Redesigning a helical minibinder against a plant phosphotransfer protein

The surface at stake is a helical face of the target, with a short loop at one end. Its middle is largely nonpolar, built from Phe, Leu, Ile and Val side chains, and charged Asp, Lys and Arg residues lie around it. The target is a histidine-containing phosphotransfer protein from Fagaceae, the oak family; such proteins relay phosphoryl groups in plant signalling. The binder is an 84-residue minibinder. Structures and binding outcomes alike are computed estimates based on the modelled interface, and nothing here has been measured.

Target sequence: MASSSLQQQIASMRQSLFDEGIIDRDRFIQLETMTNPDFVNIVIEAYFKDSPKAINDIENALEANPLNVTELDRCLHIFKDGNDCIGASKVITEINNIKFFCYDKDMERSKSRAALVTMQQEYIILKSKLEAYLALLRQAALAPVSMSNTNPPGQGSANGND
Starting binder sequence: MSKLEKLLKEFKKIRERVEGQAIIVFIILALEYILENPDLETMEKYLKKLEKIAEKVENEEILELLGEAIAELAEIIEEEKEKE

Predicted starting complex, target first:
Amino acid sequence: MASSSLQQQIASMRQSLFDEGIIDRDRFIQLETMTNPDFVNIVIEAYFKDSPKAINDIENALEANPLNVTELDRCLHIFKDGNDCIGASKVITEINNIKFFCYDKDMERSKSRAALVTMQQEYIILKSKLEAYLALLRQAALAPVSMSNTNPPGQGSANGND
Amino acid sequence: MSKLEKLLKEFKKIRERVEGQAIIVFIILALEYILENPDLETMEKYLKKLEKIAEKVENEEILELLGEAIAELAEIIEEEKEKE
């Protein structure tokens, strides 16, 4: 049967994502409350699959000489939409910092580049913690559950299967 | 449901052109699940989720198609309630 220690690890890691501000709670709940429990994994995996190119495109746009603000803005919006979907709050903060520094007439590319470095660092932290969380979820999905399938005789379990 | 199927195909076309958009994947998954499970509870739940995502979408092409999907889903839900 599924270990209560595993469920405690899942709950603790989930809470740490919120407490550390890595993931916005309200947005993440929208993913978790989808009826199909695999949707969280699929959306987050798509985010991680697509993010390296999105980040690279931002980096290239920021390095262009002369700076093409329109192209940089387009790249930032693409990446921001993905981050908004999963609620990656710290990454979003740095996306917004890059946008702010590029639009301010006093802004320097050095401030935008520093924000890009911070964004990449926050993305690495997010990826590490969220992949660990997803691994726990996969482990729990594979664990035997005494009431998961077909045992109706007098058991009162309400494991939240949809 | 035919109109939702057409809209799903349009989102899949956008996904092929645009990478780095987990929001498109979310919309595709939601529409696929609705089409496979067209009960009233599922449709109402996913309508709320799609409406919340629409508040954040900046891409005009996606927002326009998402608005059409939301409107069609709302119409289907109303029709289903009238059958009860």
């Amino acid at each position: 049967m599924a270990s209560s220690s595993l469920q405690q690890q899942i709950a603790s890691m989930r809470q740490s994502l919120f407490d550390e501000g890595i993931i916005d709670r309200d947005r993440f709940i929208q993913l978790e409350t989808m009826t199909n429990p695999d949707f969280v994994n699929i959306v987050i995996e798509a985010y991680f699959k697509d993010s390296p190119k999105a980040i690279n495109d931002i980096e290239n746009a920021l390095e262009a000489n002369p700076l093409n603000v329109t192209e940089l803005d387009r790249c930032l919006h693409i990446f921001k939409d993905g981050n908004d979907c999963i609620g990656a709050s710290k990454v979003i903060t740095e996306i917004n910092n890059i946008k702010f520094f590029c639009y301010d007439k006093d802004m320097e590319r050095s401030k935008s580049r520093a924000a890009l470095v911070t964004m990449q660092q926050e993305y690495i932290i997010l990826k590490s913690k969220l992949e660990a969380y997803l691994a726990l979820l996969r482990q729990a999905a594979l664990a035997p559950v005494s009431m998961s399938n077909t045992n109706p005789p007098g058991q009162g379990s309400a494991n939240g299967n949809d | 449901m035919s109109k939702l199927e057409k809209l799903l195909k349009e989102f899949k076309k956008i996904r092929e052109r645009v990478e780095g958009q987990a929001i498109i994947v979310f919309i595709i998954l939601a529409l696929e699940y609705i089409l496979e499970n067209p009960d009233l509870e599922t449709m109402e739940k996913y309508l709320k989720k799609l409406e919340k995502i629409a508040e954040k979408v900046e891409n005009e092409e996606i927002l326009e198609l998402l608005g059409e999907a939301i409107a069609e889903l709302a119409e289907i839900i109303e029709e289903e309630k009238e059958k009860e």

In the starting model, binder helix 2 lies along the nonpolar middle, with Phe26 and Leu29 facing target residues such as Phe39, Ile42 and Val43. Helix 3 runs beside the target loop Met34 to Asn36. Binder Arg15 pairs with target Asp50, and binder Glu58 pairs with target Lys80. Each trial below changes the current lead, which at first is this starting design.

1. What happens when p.Glu19Ala, p.Gly20His and p.Leu29Phe are made together? In the starting design, Glu19 rests on target Lys53, Gly20 only grazes Asp50 and Ile78, and Leu29 sits against Phe39 and Ile42. Predicted binding is greatly reduced, so the starting design remains the current lead. The model gives no dependable placement for the three new side chains, so the contacts cannot say which mutation is to blame.

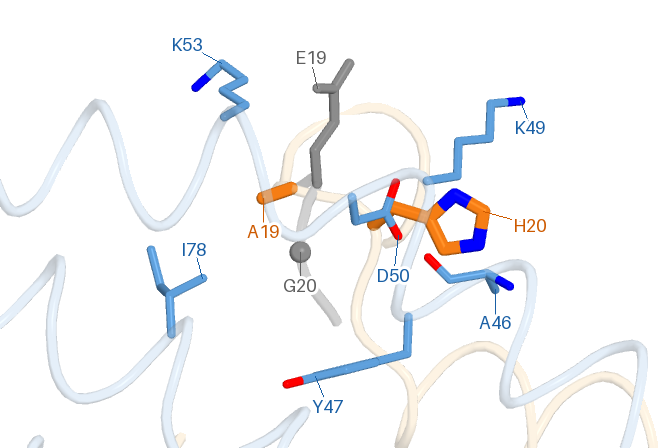
Close-up of p.Gly20His and p.Glu19Ala laid onto the earlier design's pose, old side chains gray, new ones orange, and target residues Ala46, Tyr47, Lys49, Asp50, Lys53 and Ile78 blue. The close-ups each come from a single predicted structure, whose polar contacts are dashed; the text follows the consensus of the predictions, so the two can differ.

2. Can the loop and the start of helix 2 take p.Gln21Ala, p.Ile23Ser and p.Asn59Tyr? Gln21 lies on target Ile78, Ile23 on Cys85, and Asn59 only comes near Asp81. The modelled interaction gets much stronger, and this triple mutant becomes the current lead. Tyr59 now covers target Arg74 and Ile78, and its backbone hydrogen-bonds to Asp81. Ser23 stays on Cys85, while Ala21 has only slight contacts. A broad aromatic ring probably offers more contact surface than Asn, but the three mutations arrive together and their shares cannot be separated.

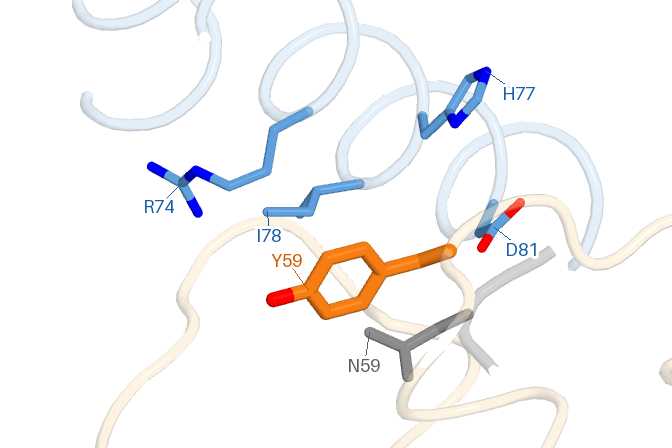
Close-up of p.Asn59Tyr with target residues Arg74, His77, Ile78 and Asp81.

3. What does p.Lys49Leu do in the middle of helix 3? The Lys49 side chain hydrogen-bonds to the backbone of target Gln30 and to Thr33, and it also lies on Met34. Predicted binding is improved, and the mutation is carried forward. Leu49 gives up those hydrogen bonds and settles on target Phe39, while the neighbouring binder residue Phe26 picks up Val43, Tyr47 and Ile86. The likely reason is that a nonpolar side chain suits the ring of Phe39 better than a charged one.

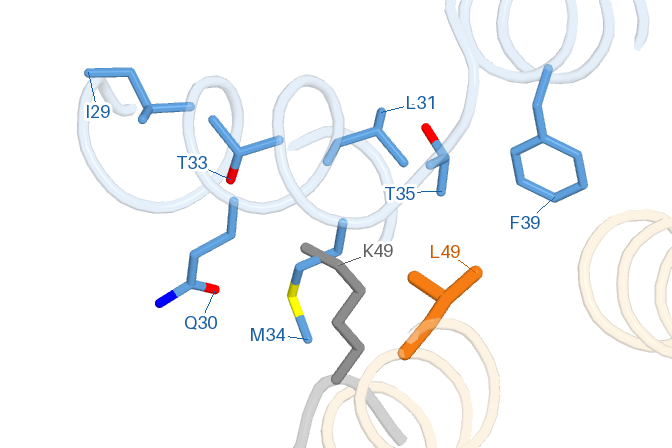
Close-up of p.Lys49Leu with target residues Ile29, Gln30, Leu31, Thr33, Met34, Thr35 and Phe39.

4. How does helix 3 respond to p.Tyr46Lys, p.Leu49Asp and p.Lys56Leu? In the current lead, Tyr46 covers target Thr35 and Phe39 and hydrogen-bonds to Asn36, Leu49 lies on Phe39, and Lys56 sits against Asp84. The combination is predicted to diminish binding severely, and the lead stands. Lys46 hardly reaches Met34 and Thr35, Asp49 moves to Met34, and Leu56 turns to Arg27. Two charged side chains now stand where an aromatic and a nonpolar one met Phe39, which probably hurts, though the trial does not isolate any one change.

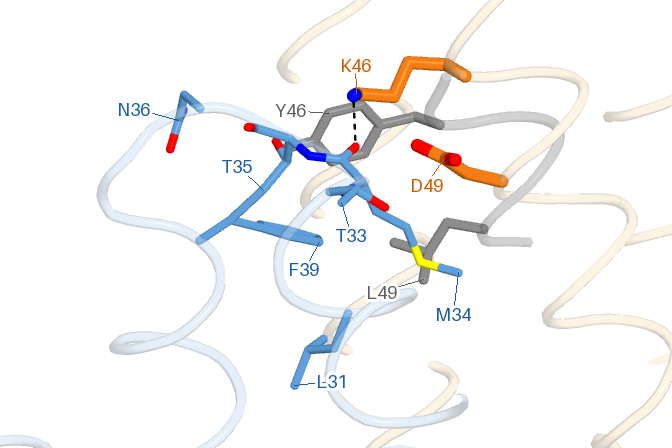
Close-up of p.Tyr46Lys and p.Leu49Asp with target residues Leu31, Thr33, Met34, Thr35, Asn36 and Phe39.

5. Does the loop need the acid at position 58, or will p.Glu58Ser do? Glu58 forms salt bridges with target Lys80 and Lys99, lies on His77, and makes backbone hydrogen bonds to His77 and Asp81, although its charge is close to that of Asp81. Predicted binding is reduced, and Glu58 stays in the lead. Ser58 still hydrogen-bonds to His77 and Asp81, but both salt bridges are gone. As this is the only mutation, the loss of negative charge beside two lysines is a reasonable explanation.

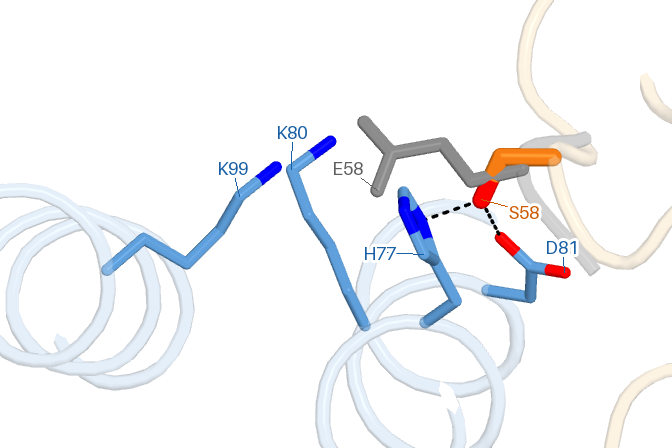
Close-up of p.Glu58Ser with target residues His77, Lys80, Asp81 and Lys99.

6. What if a larger, aromatic residue enters the loop through p.Val18Tyr? Val18 lies on target Ile78. Predicted binding is essentially unchanged, and the mutation is not carried forward. Tyr18 finds no lasting contact of its own. Around it, the Arg15 to Asp50 salt bridge and the Glu19 contact with Lys53 disappear, while Ala22 and Ser23 gain backbone hydrogen bonds to Asp81. These gains and losses may roughly cancel.

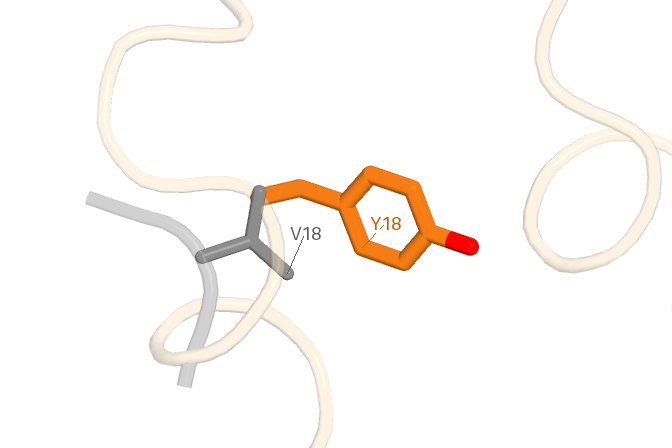
Close-up of p.Val18Tyr, the old binder laid onto the new pose, with no target residue close enough to be drawn.

7. Can isoleucine stand in for larger or differently shaped nonpolar residues, in p.Phe26Ile and p.Leu49Ile, alongside p.Glu58Ser? Phe26 touches target Val43, Tyr47, Cys85 and Ile86; Leu49 lies on Phe39; Glu58 holds Lys80 and Lys99. The modelled interaction gets far weaker, and the lead is kept. The binder shifts on the target. Ile26 keeps only Val43 and Cys85, Ile49 touches Met34 instead of Phe39, and Ser58 is left with His77. The drop is larger than for p.Glu58Ser alone, so the isoleucines probably add to the harm, perhaps because Ile26 fills less space than Phe.

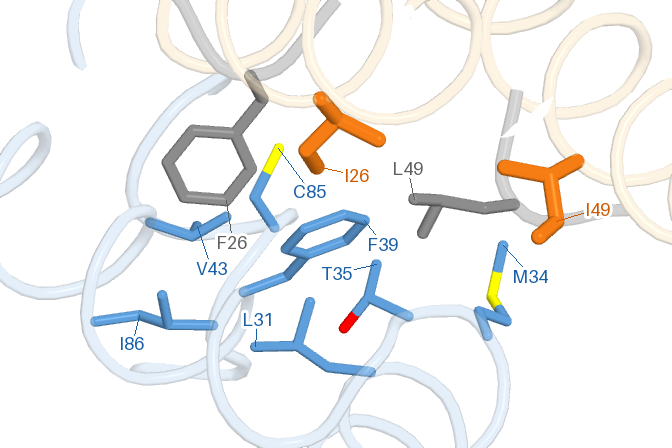
Close-up of p.Phe26Ile and p.Leu49Ile with target residues Leu31, Met34, Thr35, Phe39, Val43, Cys85 and Ile86.

8. What do p.Glu58Gln and p.Tyr59Asn do side by side? Glu58 bridges to target Lys80 and Lys99, and Tyr59 covers Arg74 and Ile78. The pair is expected to hurt binding badly, and the lead does not change. Gln58 retains only its contact with His77, and Asn59 is barely near Asp81. The loop has lost both a charge and an aromatic surface, a plausible joint cause.

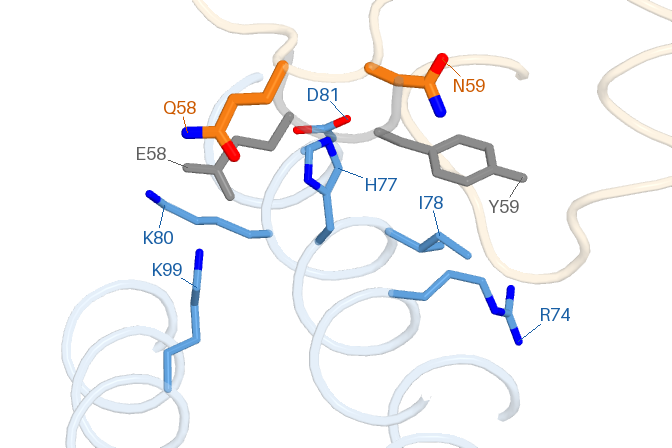
Close-up of p.Glu58Gln and p.Tyr59Asn with target residues Arg74, His77, Ile78, Lys80, Asp81 and Lys99.

9. Is there room for a longer polar side chain through p.Ala21Gln? Ala21 only skims target Asp50 and Ile78. Predicted binding falls sharply, and Ala21 is retained. Gln21 also makes only slight contacts, with Ile78 and Asp81, while Arg15 loses Asp50, Val18 loses Ile78 and Glu19 loses Lys53. The extra bulk may disturb the loop, but similar losses came with p.Val18Tyr at no predicted cost, so the contacts do not fully explain the result.

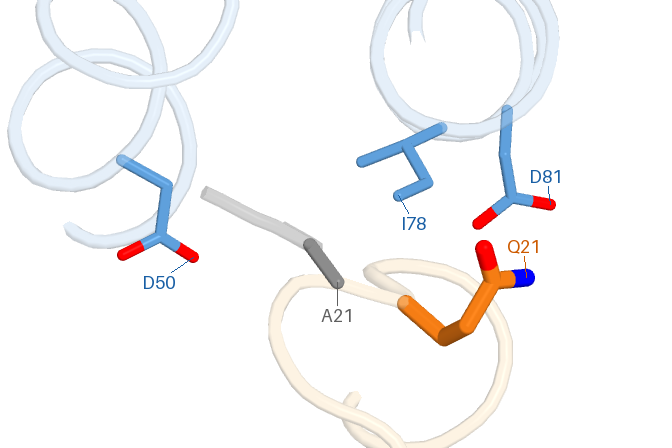
Close-up of p.Ala21Gln with target residues Asp50, Ile78 and Asp81.

10. How do p.Glu19Asp, p.Lys45Arg and p.Glu58Arg behave together? Glu19 rests on target Lys53, Lys45 on Met34, and Glu58 pairs with Lys80 and Lys99. Predicted binding is reduced, and the lead holds. Asp19 keeps Lys53, and the Arg45 side chain gains a hydrogen bond to the backbone of Thr35. Arg58 keeps His77 and a backbone hydrogen bond to Asp81, but not the salt bridges. A positive charge near two lysines is the likeliest problem, though the trial does not prove it.

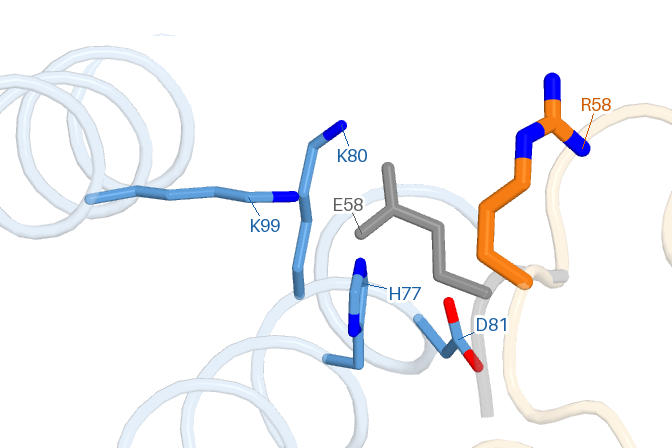
Close-up of p.Glu58Arg with target residues His77, Lys80, Asp81 and Lys99.

11. Does the charge at position 19 matter, given p.Glu19Gln? Glu19 lies on target Lys53. Predicted binding is about the same, and the lead stays as it was. Gln19 remains on Lys53, which suggests that the contact there does not depend much on a negative charge.

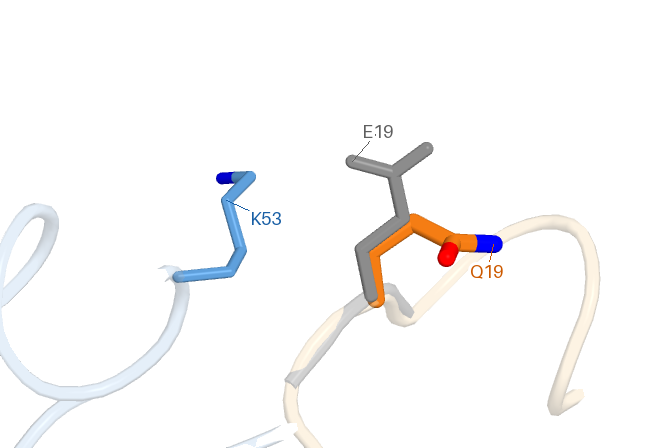
Close-up of p.Glu19Gln with target residue Lys53.

12. What follows from p.Arg15His, p.Ser23Asn and p.Val25Asn? Arg15 pairs with target Asp50, Ser23 lies on Asp81, and Val25 covers Ala46. The set is expected to hurt binding, and it is set aside. His15 hydrogen-bonds to Asp81 instead, Asn23 hardly meets Asp81, and Asn25 swaps Ala46 for Asp81 and Cys85. Losing the Asp50 salt bridge and a nonpolar contact may both contribute.

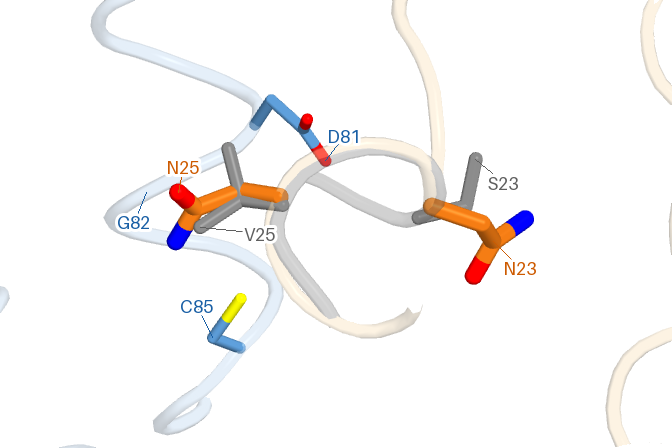
Close-up of p.Val25Asn and p.Ser23Asn, the old binder laid onto the new pose, with target residues Asp81, Gly82 and Cys85.

13. Can p.Arg15Lys, p.Ala21Leu and p.Glu58Gln preserve the interface? The residues they replace are Arg15, paired with target Asp50; Ala21, lightly touching Asp50 and Ile78; and Glu58, bridging Lys80 and Lys99. The modelled interaction gets far weaker, and the lead survives. Lys15 has no lasting contact despite its positive charge. Leu21 does gain Ile78 and Asp81, and Gln58 hydrogen-bonds to His77. Uncharged Gln58 cannot form the salt bridges, which is probably part of the cost.

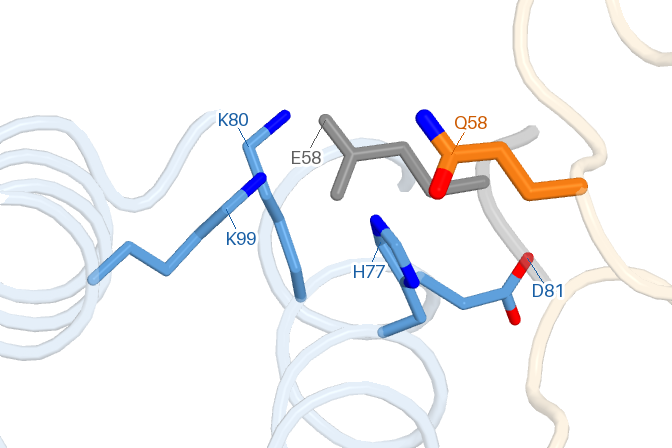
Close-up of p.Glu58Gln with target residues His77, Lys80, Asp81 and Lys99.

14. And p.Ser23Thr, p.Leu29Phe and p.Glu58Lys? Ser23 lies on target Asp81, Leu29 on Phe39 and Ile42, and Glu58 pairs with Lys80 and Lys99. Predicted binding is greatly reduced, leaving the lead in place. The new side chains have no trustworthy modelled position. Lys58 would bring positive charge towards two lysines, a likely handicap, but the individual effects remain unknown.

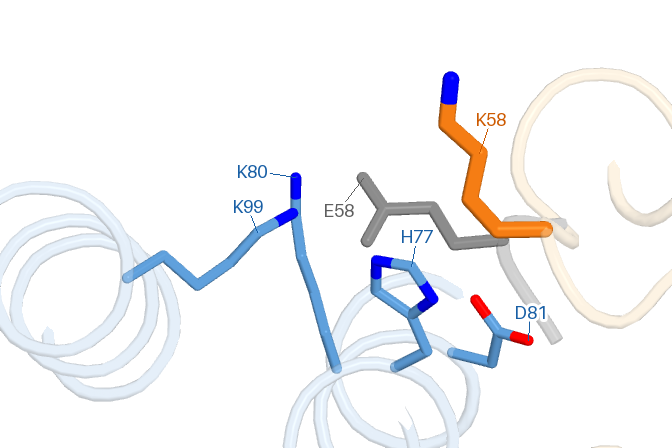
Close-up of p.Glu58Lys laid onto the earlier design's pose, with target residues His77, Lys80, Asp81 and Lys99.

15. What do p.Leu7Ile and p.Ala22Ser bring? Leu7 has no steady contact with the target, while Ala22 lies on Tyr47. The pair is predicted to boost binding, and it becomes the current lead. Ile7 still touches nothing, whereas Ser22 meets both Tyr47 and Asp50. Phe26 shifts towards Leu31 and Phe39, and the Tyr33 side chain gains a hydrogen bond to the backbone of Thr35. A small polar residue suits a place beside Asp50, though p.Leu7Ile could also contribute indirectly.

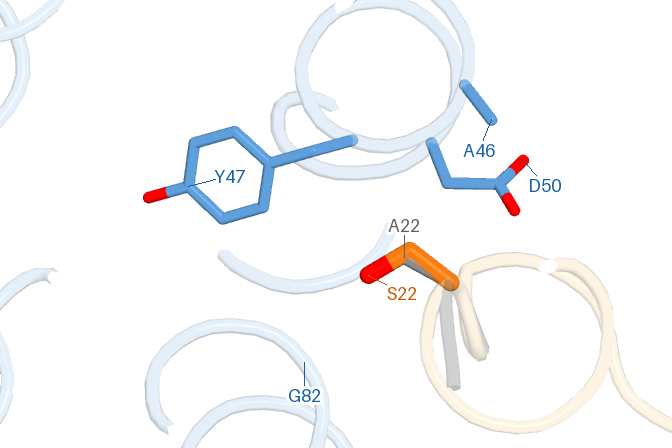
Close-up of p.Ala22Ser with target residues Ala46, Tyr47, Asp50 and Gly82.

The last lead is the best design overall, with a large predicted improvement over the start. It carries p.Leu7Ile, p.Gln21Ala, p.Ala22Ser, p.Ile23Ser, p.Lys49Leu and p.Asn59Tyr.

Final binder sequence: MSKLEKILKEFKKIRERVEGASSIVFIILALEYILENPDLETMEKYLKLLEKIAEKVEYEEILELLGEAIAELAEIIEEEKEKE

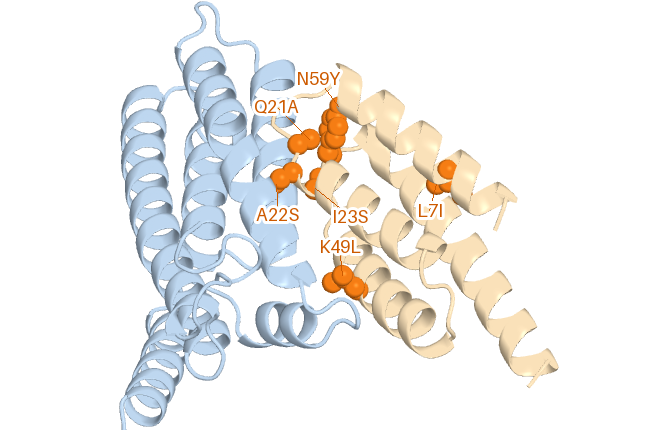
The whole final complex, target pale blue and binder pale orange, with the side chains that differ from the start shown as orange spheres.

What does this target want from a binder? The predictions favor nonpolar and aromatic side chains over its middle. Leu49 is the clearest case, since it gained over Lys on its own; Asp and Ile there came only in poor combinations. Phe26 and Tyr46 also look worth keeping, on less certain evidence. Leu29 is best left alone, as Phe there appeared in two sets that fared badly.

At the charged edge, the predictions favor an acid at position 58, facing Lys80 and Lys99. Ser alone cost binding, and Gln, Arg and Lys all came in losing sets. Next to it, an aromatic Tyr59 over Arg74 and Ile78 is supported by one gain and one loss, both in company. Arg15 opposite Asp50 and Lys56 opposite Asp84 make sensible charge pairs, but neither was tested alone.

Where helix 2 begins, small residues are favored: Ala21, since Gln alone was costly, and probably Ser22. Positions 18 and 19 are more forgiving, with Tyr18 and Gln19 each leaving the prediction about level. Above all, avoid placing charge against Phe39, or removing the negative charge that faces the two lysines.